# Nanobody swaps against an alpha/beta fold hydrolase: a self-test

The target is an alpha/beta fold hydrolase from Streptomyces.

Target sequence: MPHHGSRPSITIPGTTSHTLAPRAGGHGHEGRLRYLKAGTGAPLVLLHTVRTQAEHFRHLIPLIADHHTVYALDLPGMGHSEIVPGASYDEPAMRAGVHRLLTALDLHDVTLAGESMGAVLALTTAADLPERVRRVVAVNTYDFRGGIARSGLLARSLIHILPARPLKRCKIRGPP

Starting nanobody, the first parent, numbered sequentially along the chain: EVQLVESGGGLVQAGGSLRLSCVASGITISDHIMAWYRQPPGNERDWVATIVREYTFYADSVKGRFTVSRDNAKNTLYLQMNSLEPEDTATYYCWDFNTGIWGQGTLVTVSS

Co-folded model of the target and the binder:
């Protein structure tokens, strides 16, 4: 199968593109996975939603890279990650890709931040691998439509922070 | 249009139990990330519990005492609250992450 992810994506300051080699996983054969990496510090993984890719976070990555090692994954079958002929790309398959990133890079104390589908993957991954996940930041599409259109995630507070074990708490403003 | 309607709040003595309900319309709750929050008097709204698929998550202050669940046939989210303490006194809100919609809340008062 030819790979099409060899070109640099949109130039994002301080960001490099990486891949995990294909392997046979516990949930079937897994293809090559691509992720963006930036910054230094505590690990933070960004999970995009359907029909997007890691560059969806291009405006956010430089802002958080000062205090985190940021990993933005192209979910299995999306972006520059491999499309394996005959493979299913349902939620369990996408979650297996997230598990591969965490285990292959041996990440611990991870903040998982996900938008929409990525939020489901962040929460379910935190439940499956609680020893690796410190915190989940769940963001919905409706909360970012205006912000993403003008400035991306830069200008918005994180809307919904949900703890995993063991986790820091964050407060969320509700309706008055 | 999406609506979430909470019920089941009331006055209960410490050590007692209550079950809160949140009836949803305009969404299918089995497909959504659903949560309970609470706002103690004079304080900010705090996260209580979340359910997504078959997974549940709880704030440390309620672990072992509260259980979030749902009945897909009734499109209803539940919060079973046991071993209630005066510190659990708050207005409890149902929240749908996918739409950002809140319910109007139901008041729980736990007396000493």

The structures and the changes in binding given here are all computed predictions, not measurements.

## Y55T + F57V + N98F

Two swaps fall in CDR2 and one in CDR3. In the parent, Y55 packs against T124 and A127 of the target and hydrogen-bonds to D128, F57 rests on the target's L123 and A127, and N98 only grazes N140 and Y142. Is Y55T + F57V + N98F expected to increase the affinity of the binder for the target?

Prediction: No; a large decrease is expected. The parent stays. The model finds no placement it trusts for the variant, so its new contacts are unknown. One possible cost is that T55 and V57 offer the target less surface than the two aromatics did.

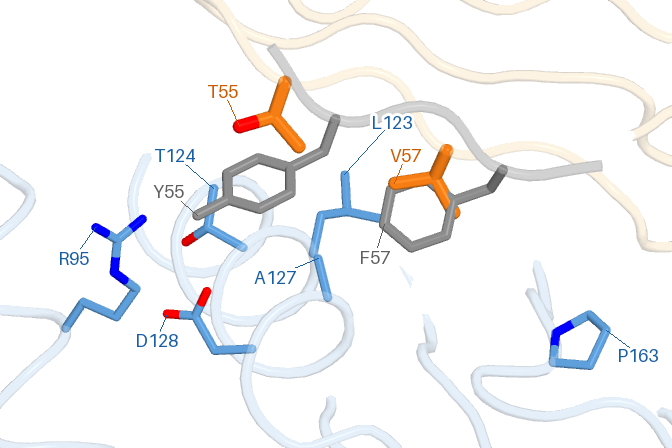
Y55T and F57V, with old side chains in gray, new ones in orange and target residues such as L123, T124, A127 and D128 in blue. Here and below, any dashes link polar atoms that lie close in one sampled model; the text follows the consensus of the predictions, so the two can differ.

## Y55F + F97M

Y55 keeps the CDR2 contacts just described. F97, in CDR3, packs on the target's A119, A138, V139 and N140, and its backbone hydrogen-bonds to N140. How's binding affected by Y55F + F97M?

Prediction: Negatively, and by a wide margin. The parent is kept. Again no reliable pose emerges. Y55F removes the hydroxyl that can hydrogen-bond to D128, and F97M removes an aromatic ring; either loss may matter, and the pair can't be separated.

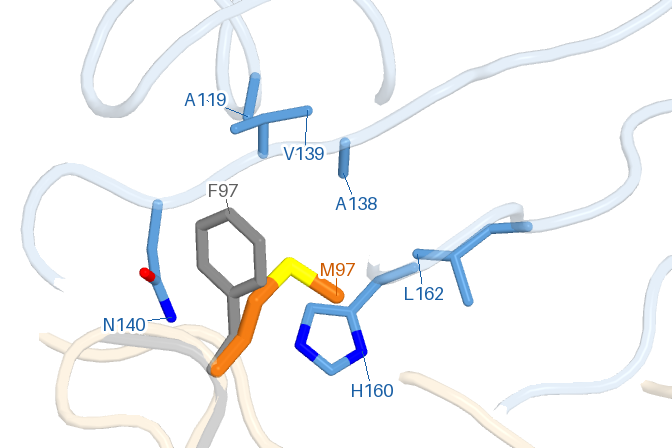
F97M, laid onto the earlier design's pose, near target residues A119, A138, V139 and N140.

## S30A + I33T + R53Y

S30 and I33 are in CDR1. S30 has no steady contact with the target, while I33 packs on A119, V120 and L123. In CDR2, R53 forms a salt bridge with the target's E91, though it also lies near the like-charged R95. Does S30A + I33T + R53Y make this binder a weaker binder of the target?

Prediction: Yes, weaker. The parent is unchanged. The variant's position on the target is too uncertain to read contacts from. A likely reason is that Y53 has no charge to pair with E91, while T33 is more polar than the isoleucine it replaces.

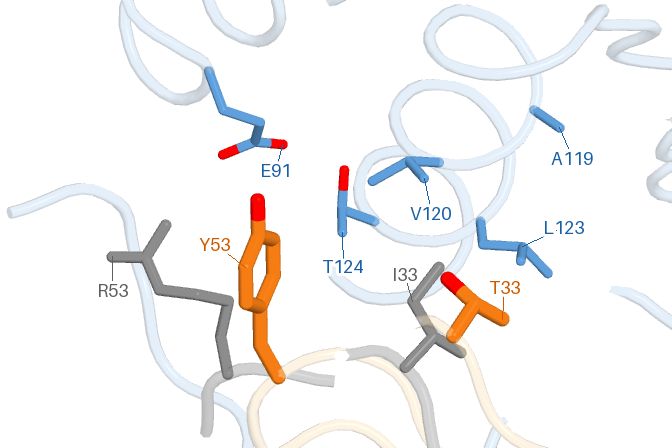
I33T and R53Y near target residues E91, A119, V120 and L123.

## I33T + R53G

The same two contact positions change, this time with S30 left alone. I33 covers the target's A119, V120 and L123, and R53 pairs with E91. What is the expected affinity change for the I33T + R53G variant?

Prediction: A decrease, and a large one. The parent remains. The model can't settle where this variant sits. Glycine has no side chain to reach E91, so the salt bridge is necessarily lost, which probably hurts alongside the more polar T33.

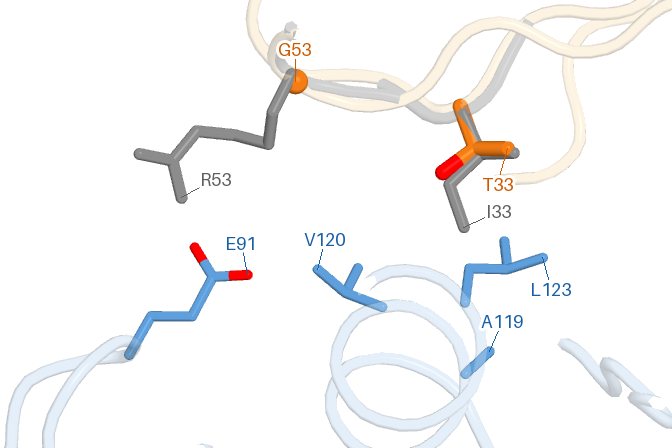
I33T and R53G, laid onto the earlier design's pose, near target residues E91, A119, V120 and L123.

## S30K + F97M

S30 still touches nothing steadily. F97 packs on the target's A119, A138, V139 and N140, with its backbone hydrogen-bonded to N140. I'd welcome your opinion on whether S30K + F97M pushes the affinity of the binder up or down.

Prediction: Down, a long way. The parent holds. No dependable pose is available for either new residue. Since only F97 had contacts to lose, replacing its ring with methionine's flexible chain is the likelier cause, though a harmful effect of K30 isn't excluded.

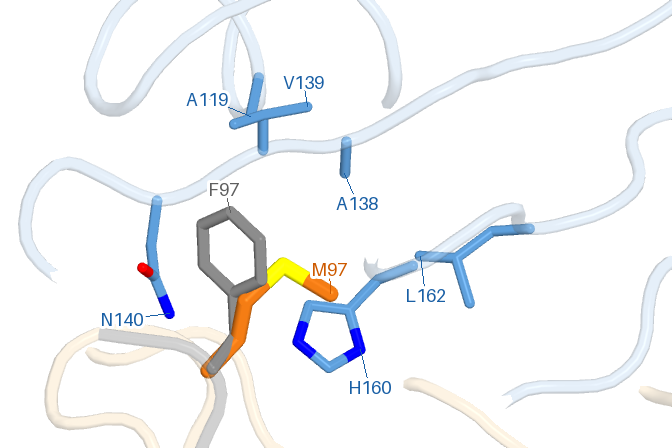
F97M, laid onto the earlier design's pose, near target residues A119, A138, V139 and N140.

## F57Y + F97Y

Both swaps add a hydroxyl to a phenylalanine. F57 sits on the target's L123 and A127; F97 sits on A119, A138, V139 and N140. Is the F57Y + F97Y variant a stronger binder than the parent?

Prediction: No, much weaker. The parent carries on. The modelled pose is too doubtful to show what the tyrosines touch. Both rings rest largely on nonpolar residues, so the added polar groups may be poorly accommodated at one site or both.

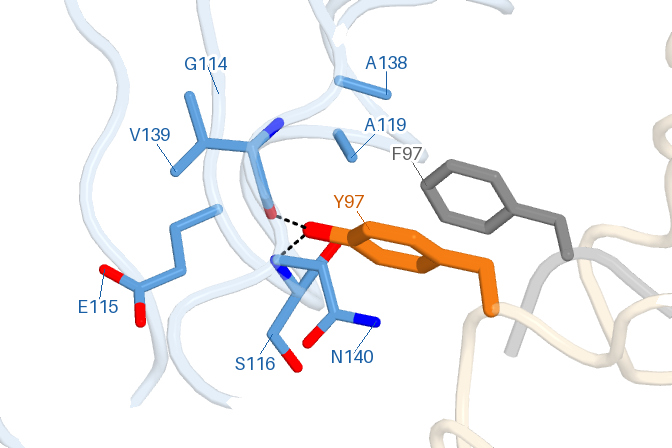
F97Y near target residues S116, A119, A138, V139 and N140.

## F57R + N98Q

F57 packs on the target's L123 and A127, and N98 has only glancing contact with N140 and Y142. Is F57R + N98Q expected to increase the affinity of the binder for the target?

Prediction: No; a large decrease is expected. The parent stays in place. The variant has no well-determined pose. R57 brings a positive charge to a spot where the parent's ring met leucine and alanine, a plausible mismatch. N98Q is a milder change, but its share is unknown.

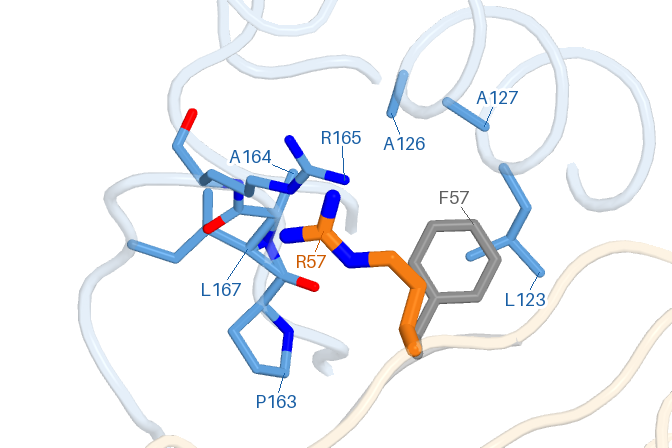
F57R, laid onto the earlier design's pose, near target residues L123, A126 and A127.

## I33P + F97L + N98I

I33 packs on the target's A119, V120 and L123. F97 packs on A119, A138, V139 and N140 and makes its backbone hydrogen bond, while N98 hardly meets the target. How's binding affected by I33P + F97L + N98I?

Prediction: Negatively, and strongly so. The parent doesn't change. Nothing can be said with confidence about the new contacts. Proline restricts the backbone and may disturb CDR1, while L97 is greasy but lacks the aromatic ring. The result doesn't say which swap costs most.

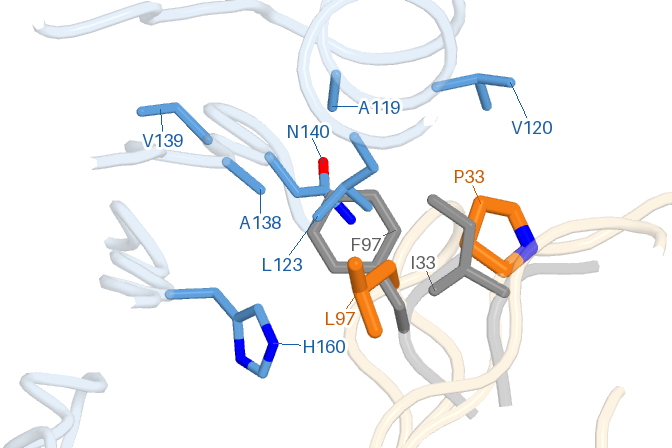
I33P and F97L near target residues A119, V120, L123, A138, V139 and N140.

## Y55F + F97V

Y55 touches the target's T124 and A127 and hydrogen-bonds to D128. F97 covers A119, A138, V139 and N140. Does Y55F + F97V make this binder a weaker binder of the target?

Prediction: Yes, far weaker. The parent survives. The predicted pose is again unreliable. V97 is nonpolar but much smaller than phenylalanine, so it probably fills the site less well; the lost tyrosine hydroxyl may add to the cost.

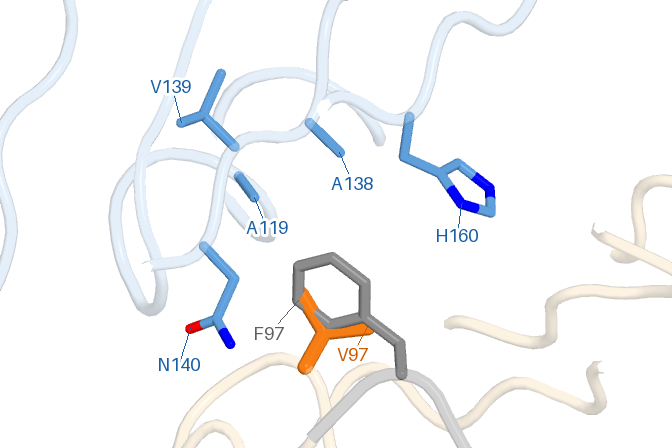
F97V near target residues A119, A138, V139 and N140.

## F57M + F97L + G100N

F57 packs on the target's L123 and A127, F97 on A119, A138, V139 and N140. G100, in CDR3, makes only slight contact with N140. What is the expected affinity change for the F57M + F97L + G100N variant?

Prediction: A decrease, again large. The parent is retained. The model offers no pose firm enough to interpret. Two aromatic rings give way to flexible, nonpolar chains, so greasiness alone may not be enough. The trial can't tell whether position 57, 97 or 100 is to blame.

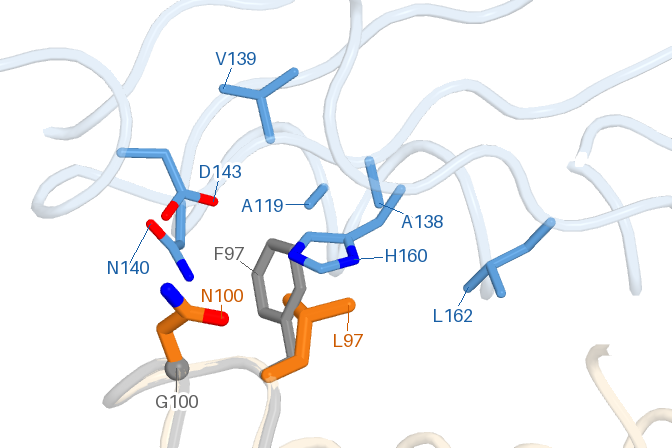
F97L and G100N, laid onto the earlier design's pose, near target residues A138, V139, N140 and D143.

## T50V + Y55N

Both swaps are in CDR2. T50 has no steady target contact; Y55 packs on the target's T124 and A127 and hydrogen-bonds to D128. I'd welcome your opinion on whether T50V + Y55N pushes the affinity of the binder up or down.

Prediction: Up. This variant becomes the new parent, carrying V50 and N55. The pose shifts: V50 now packs on the target's I159, while N55 keeps only A127. The gain may come from V50, whose nonpolar side chain suits an isoleucine, since N55 has fewer contacts than Y55 had. The two weren't tested apart.

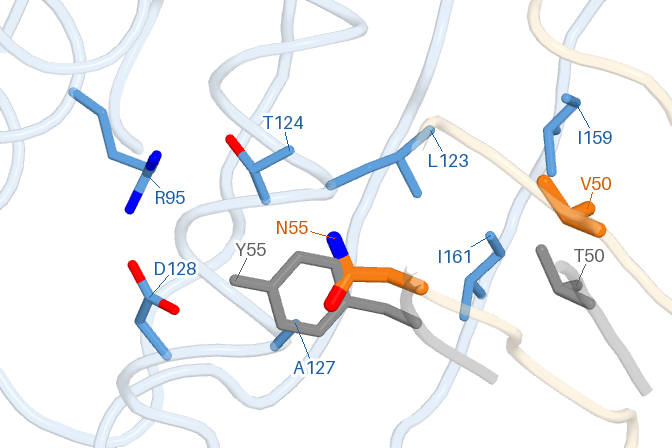
T50V and Y55N near target residues T124, A127, D128 and I159.

## N55Y + F57L + G100N

This puts tyrosine back at 55 while keeping V50. In the parent, N55 packs on the target's A127, F57 on L123, A127 and I161, and G100 barely meets N140. Is the N55Y + F57L + G100N variant a stronger binder than the parent?

Prediction: Yes, stronger. It is the new parent, with V50, Y55, L57 and N100. The pose shifts again. Y55 now hydrogen-bonds to the target's R95 and packs on R95, T124 and A127; L57 keeps L123 and A127 but loses I161; N100 has no steady contact. Y55's added contacts are the likeliest source of the gain, though the swaps came together.

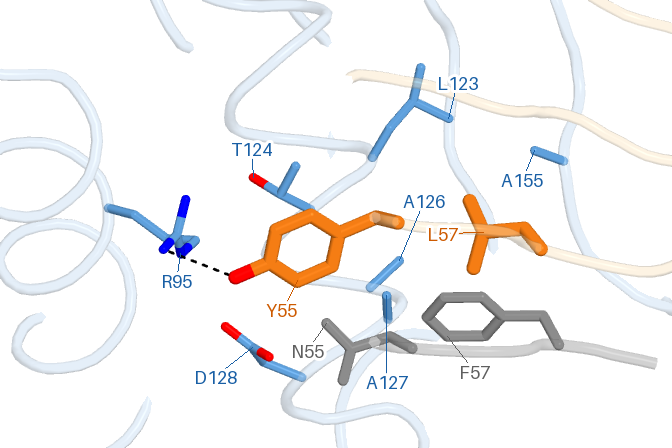
N55Y and F57L near target residues R95, L123, T124 and A127.

## Y55F + F97M in the new parent

This pair returns in a changed setting. Y55 now hydrogen-bonds to the target's R95 and packs on R95, T124 and A127. F97 still covers A119, A138, V139 and N140. Is Y55F + F97M expected to increase the affinity of the binder for the target?

Prediction: No; a large decrease is expected. The parent stays. As before, the variant lacks a credible pose. F55 can't make the tyrosine's side-chain hydrogen bond, and M97 lacks the ring, so the new setting seems to rescue neither loss.

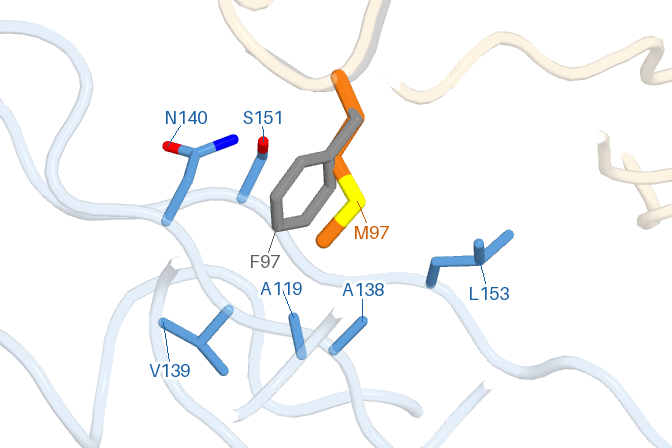
F97M, laid onto the earlier design's pose, near target residues A119, A138, V139 and N140.

## S30E + F97M + N100G

S30 and N100 have no steady target contacts, while F97 packs on A119, A138, V139 and N140 and hydrogen-bonds to N140 through its backbone. How's binding affected by S30E + F97M + N100G?

Prediction: Negatively, to a large degree. The parent is kept. Here the binder adopts a different pose: M97 packs on the target's V120 and L123 instead, E30 still touches nothing steadily, and G100 just brushes Y142. The loss of F97's former contacts is the most visible change and probably the main cost.

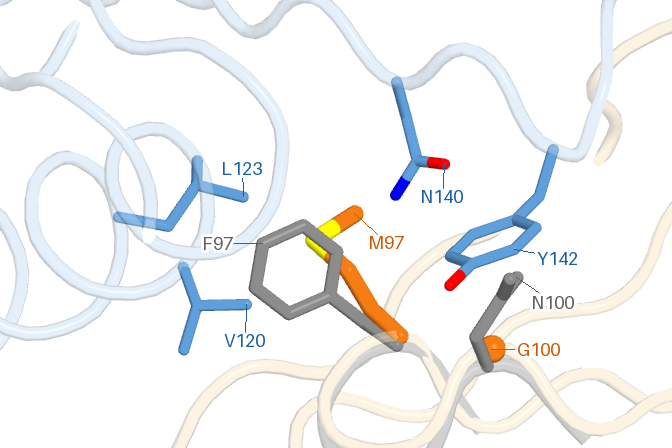
F97M and N100G in the new pose, with the old binder laid onto it, near target residues V120, L123, N140 and Y142.

## R53G + Y55W + N100V

R53 holds its salt bridge with the target's E91. Y55 bonds to R95 and packs on R95, T124 and A127, while N100 lacks a steady contact. Does R53G + Y55W + N100V make this binder a weaker binder of the target?

Prediction: Yes, much weaker. The parent remains. The variant's pose can't be relied on. G53 can't pair with E91, and W55 is aromatic but bulkier and without tyrosine's hydroxyl; both are plausible costs.

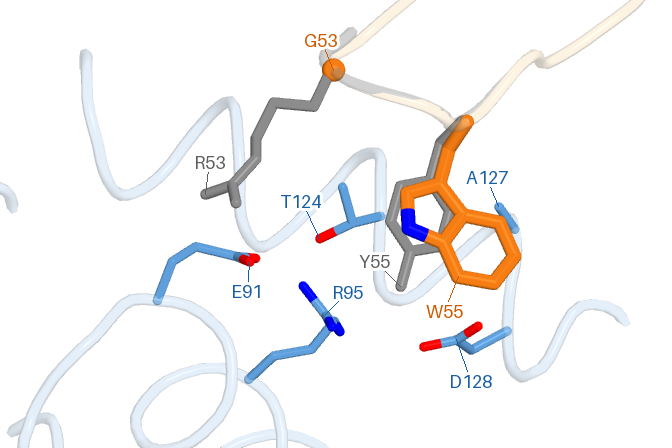
R53G and Y55W, laid onto the earlier design's pose, near target residues E91, R95, T124 and A127.

## Y55S + F97Y

Y55 has its contacts with the target's R95, T124 and A127, and F97 its contacts with A119, A138, V139 and N140. What is the expected affinity change for the Y55S + F97Y variant?

Prediction: A decrease. The parent stands. The pose shifts, and S55 keeps only T124. Y97 retains F97's contacts, adds packing on S116 and hydrogen-bonds to the backbone of S116 and V139. Those extra contacts don't explain a loss; the shrunken contact at 55 might.

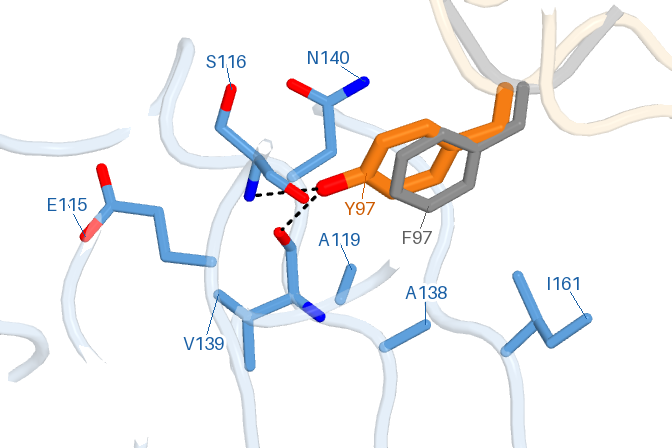
Y55S + F97Y, showing F97Y near target residues S116, A119, A138, V139 and N140.

## V50L + V52Y + T99W

In the parent's current pose, V50 packs on the target's L123, and V52, also in CDR2, packs on V120, L123 and T124. T99, in CDR3, has no steady contact. I'd welcome your opinion on whether V50L + V52Y + T99W pushes the affinity of the binder up or down.

Prediction: Down, and far. The parent is unchanged. No trustworthy pose shows where the new side chains go. All three are larger than those they replace, so crowding is a reasonable guess, but not one the contacts can confirm.

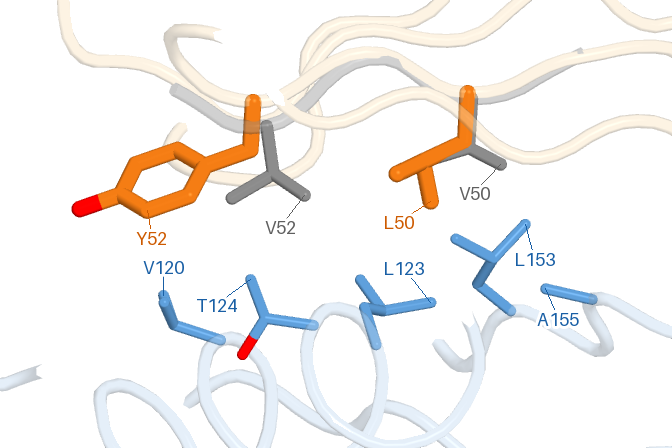
V50L and V52Y, laid onto the earlier design's pose, near target residues V120, L123 and T124.

## The best design and what this target wants

The best design is the parent from N55Y + F57L + G100N. It differs from the start by T50V, F57L and G100N, and is predicted to bind far better, through an interface modelled with moderate confidence.

Best nanobody sequence: EVQLVESGGGLVQAGGSLRLSCVASGITISDHIMAWYRQPPGNERDWVAVIVREYTLYADSVKGRFTVSRDNAKNTLYLQMNSLEPEDTATYYCWDFNTNIWGQGTLVTVSS

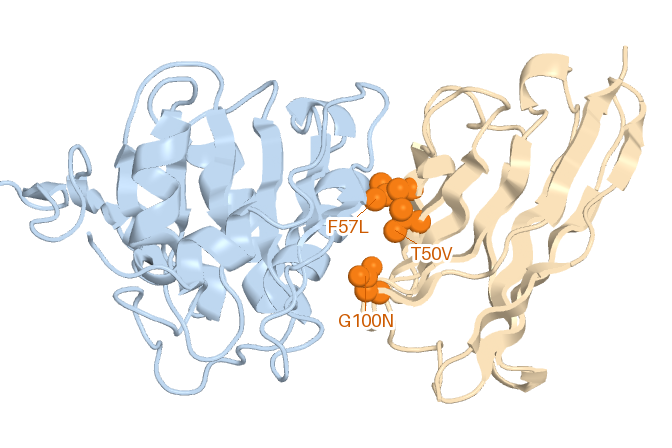
The whole complex, target pale blue and binder pale orange, with side chains that differ from the start as orange spheres.

The predictions favor a nonpolar surface against the target's A119, V120, L123, T124 and A127, edged by charge. I33, V50, V52 and L57 supply the nonpolar part. At 33, threonine and proline appear only in losing variants. Compact valines at 50 and 52 look suitable, though larger residues there were tried only together. At 57, leucine is accepted, while valine, methionine, tyrosine and arginine appear only in losing combinations.

Position 53 favors arginine, whose positive charge pairs with the target's E91; both variants without it are predicted to be weaker. Position 55 favors tyrosine, which can both pack and hydrogen-bond. Asparagine was tolerated alongside T50V, but phenylalanine, tryptophan, threonine and serine all came with losses.

Position 97 favors phenylalanine against A119, A138, V139 and N140. Methionine, leucine, valine and tyrosine each came with a predicted loss, though never alone. Positions 30, 98, 99 and 100 make little or no steady contact, so their preferences remain unclear. Above all, the predictions advise against giving up F97's ring or R53's charge.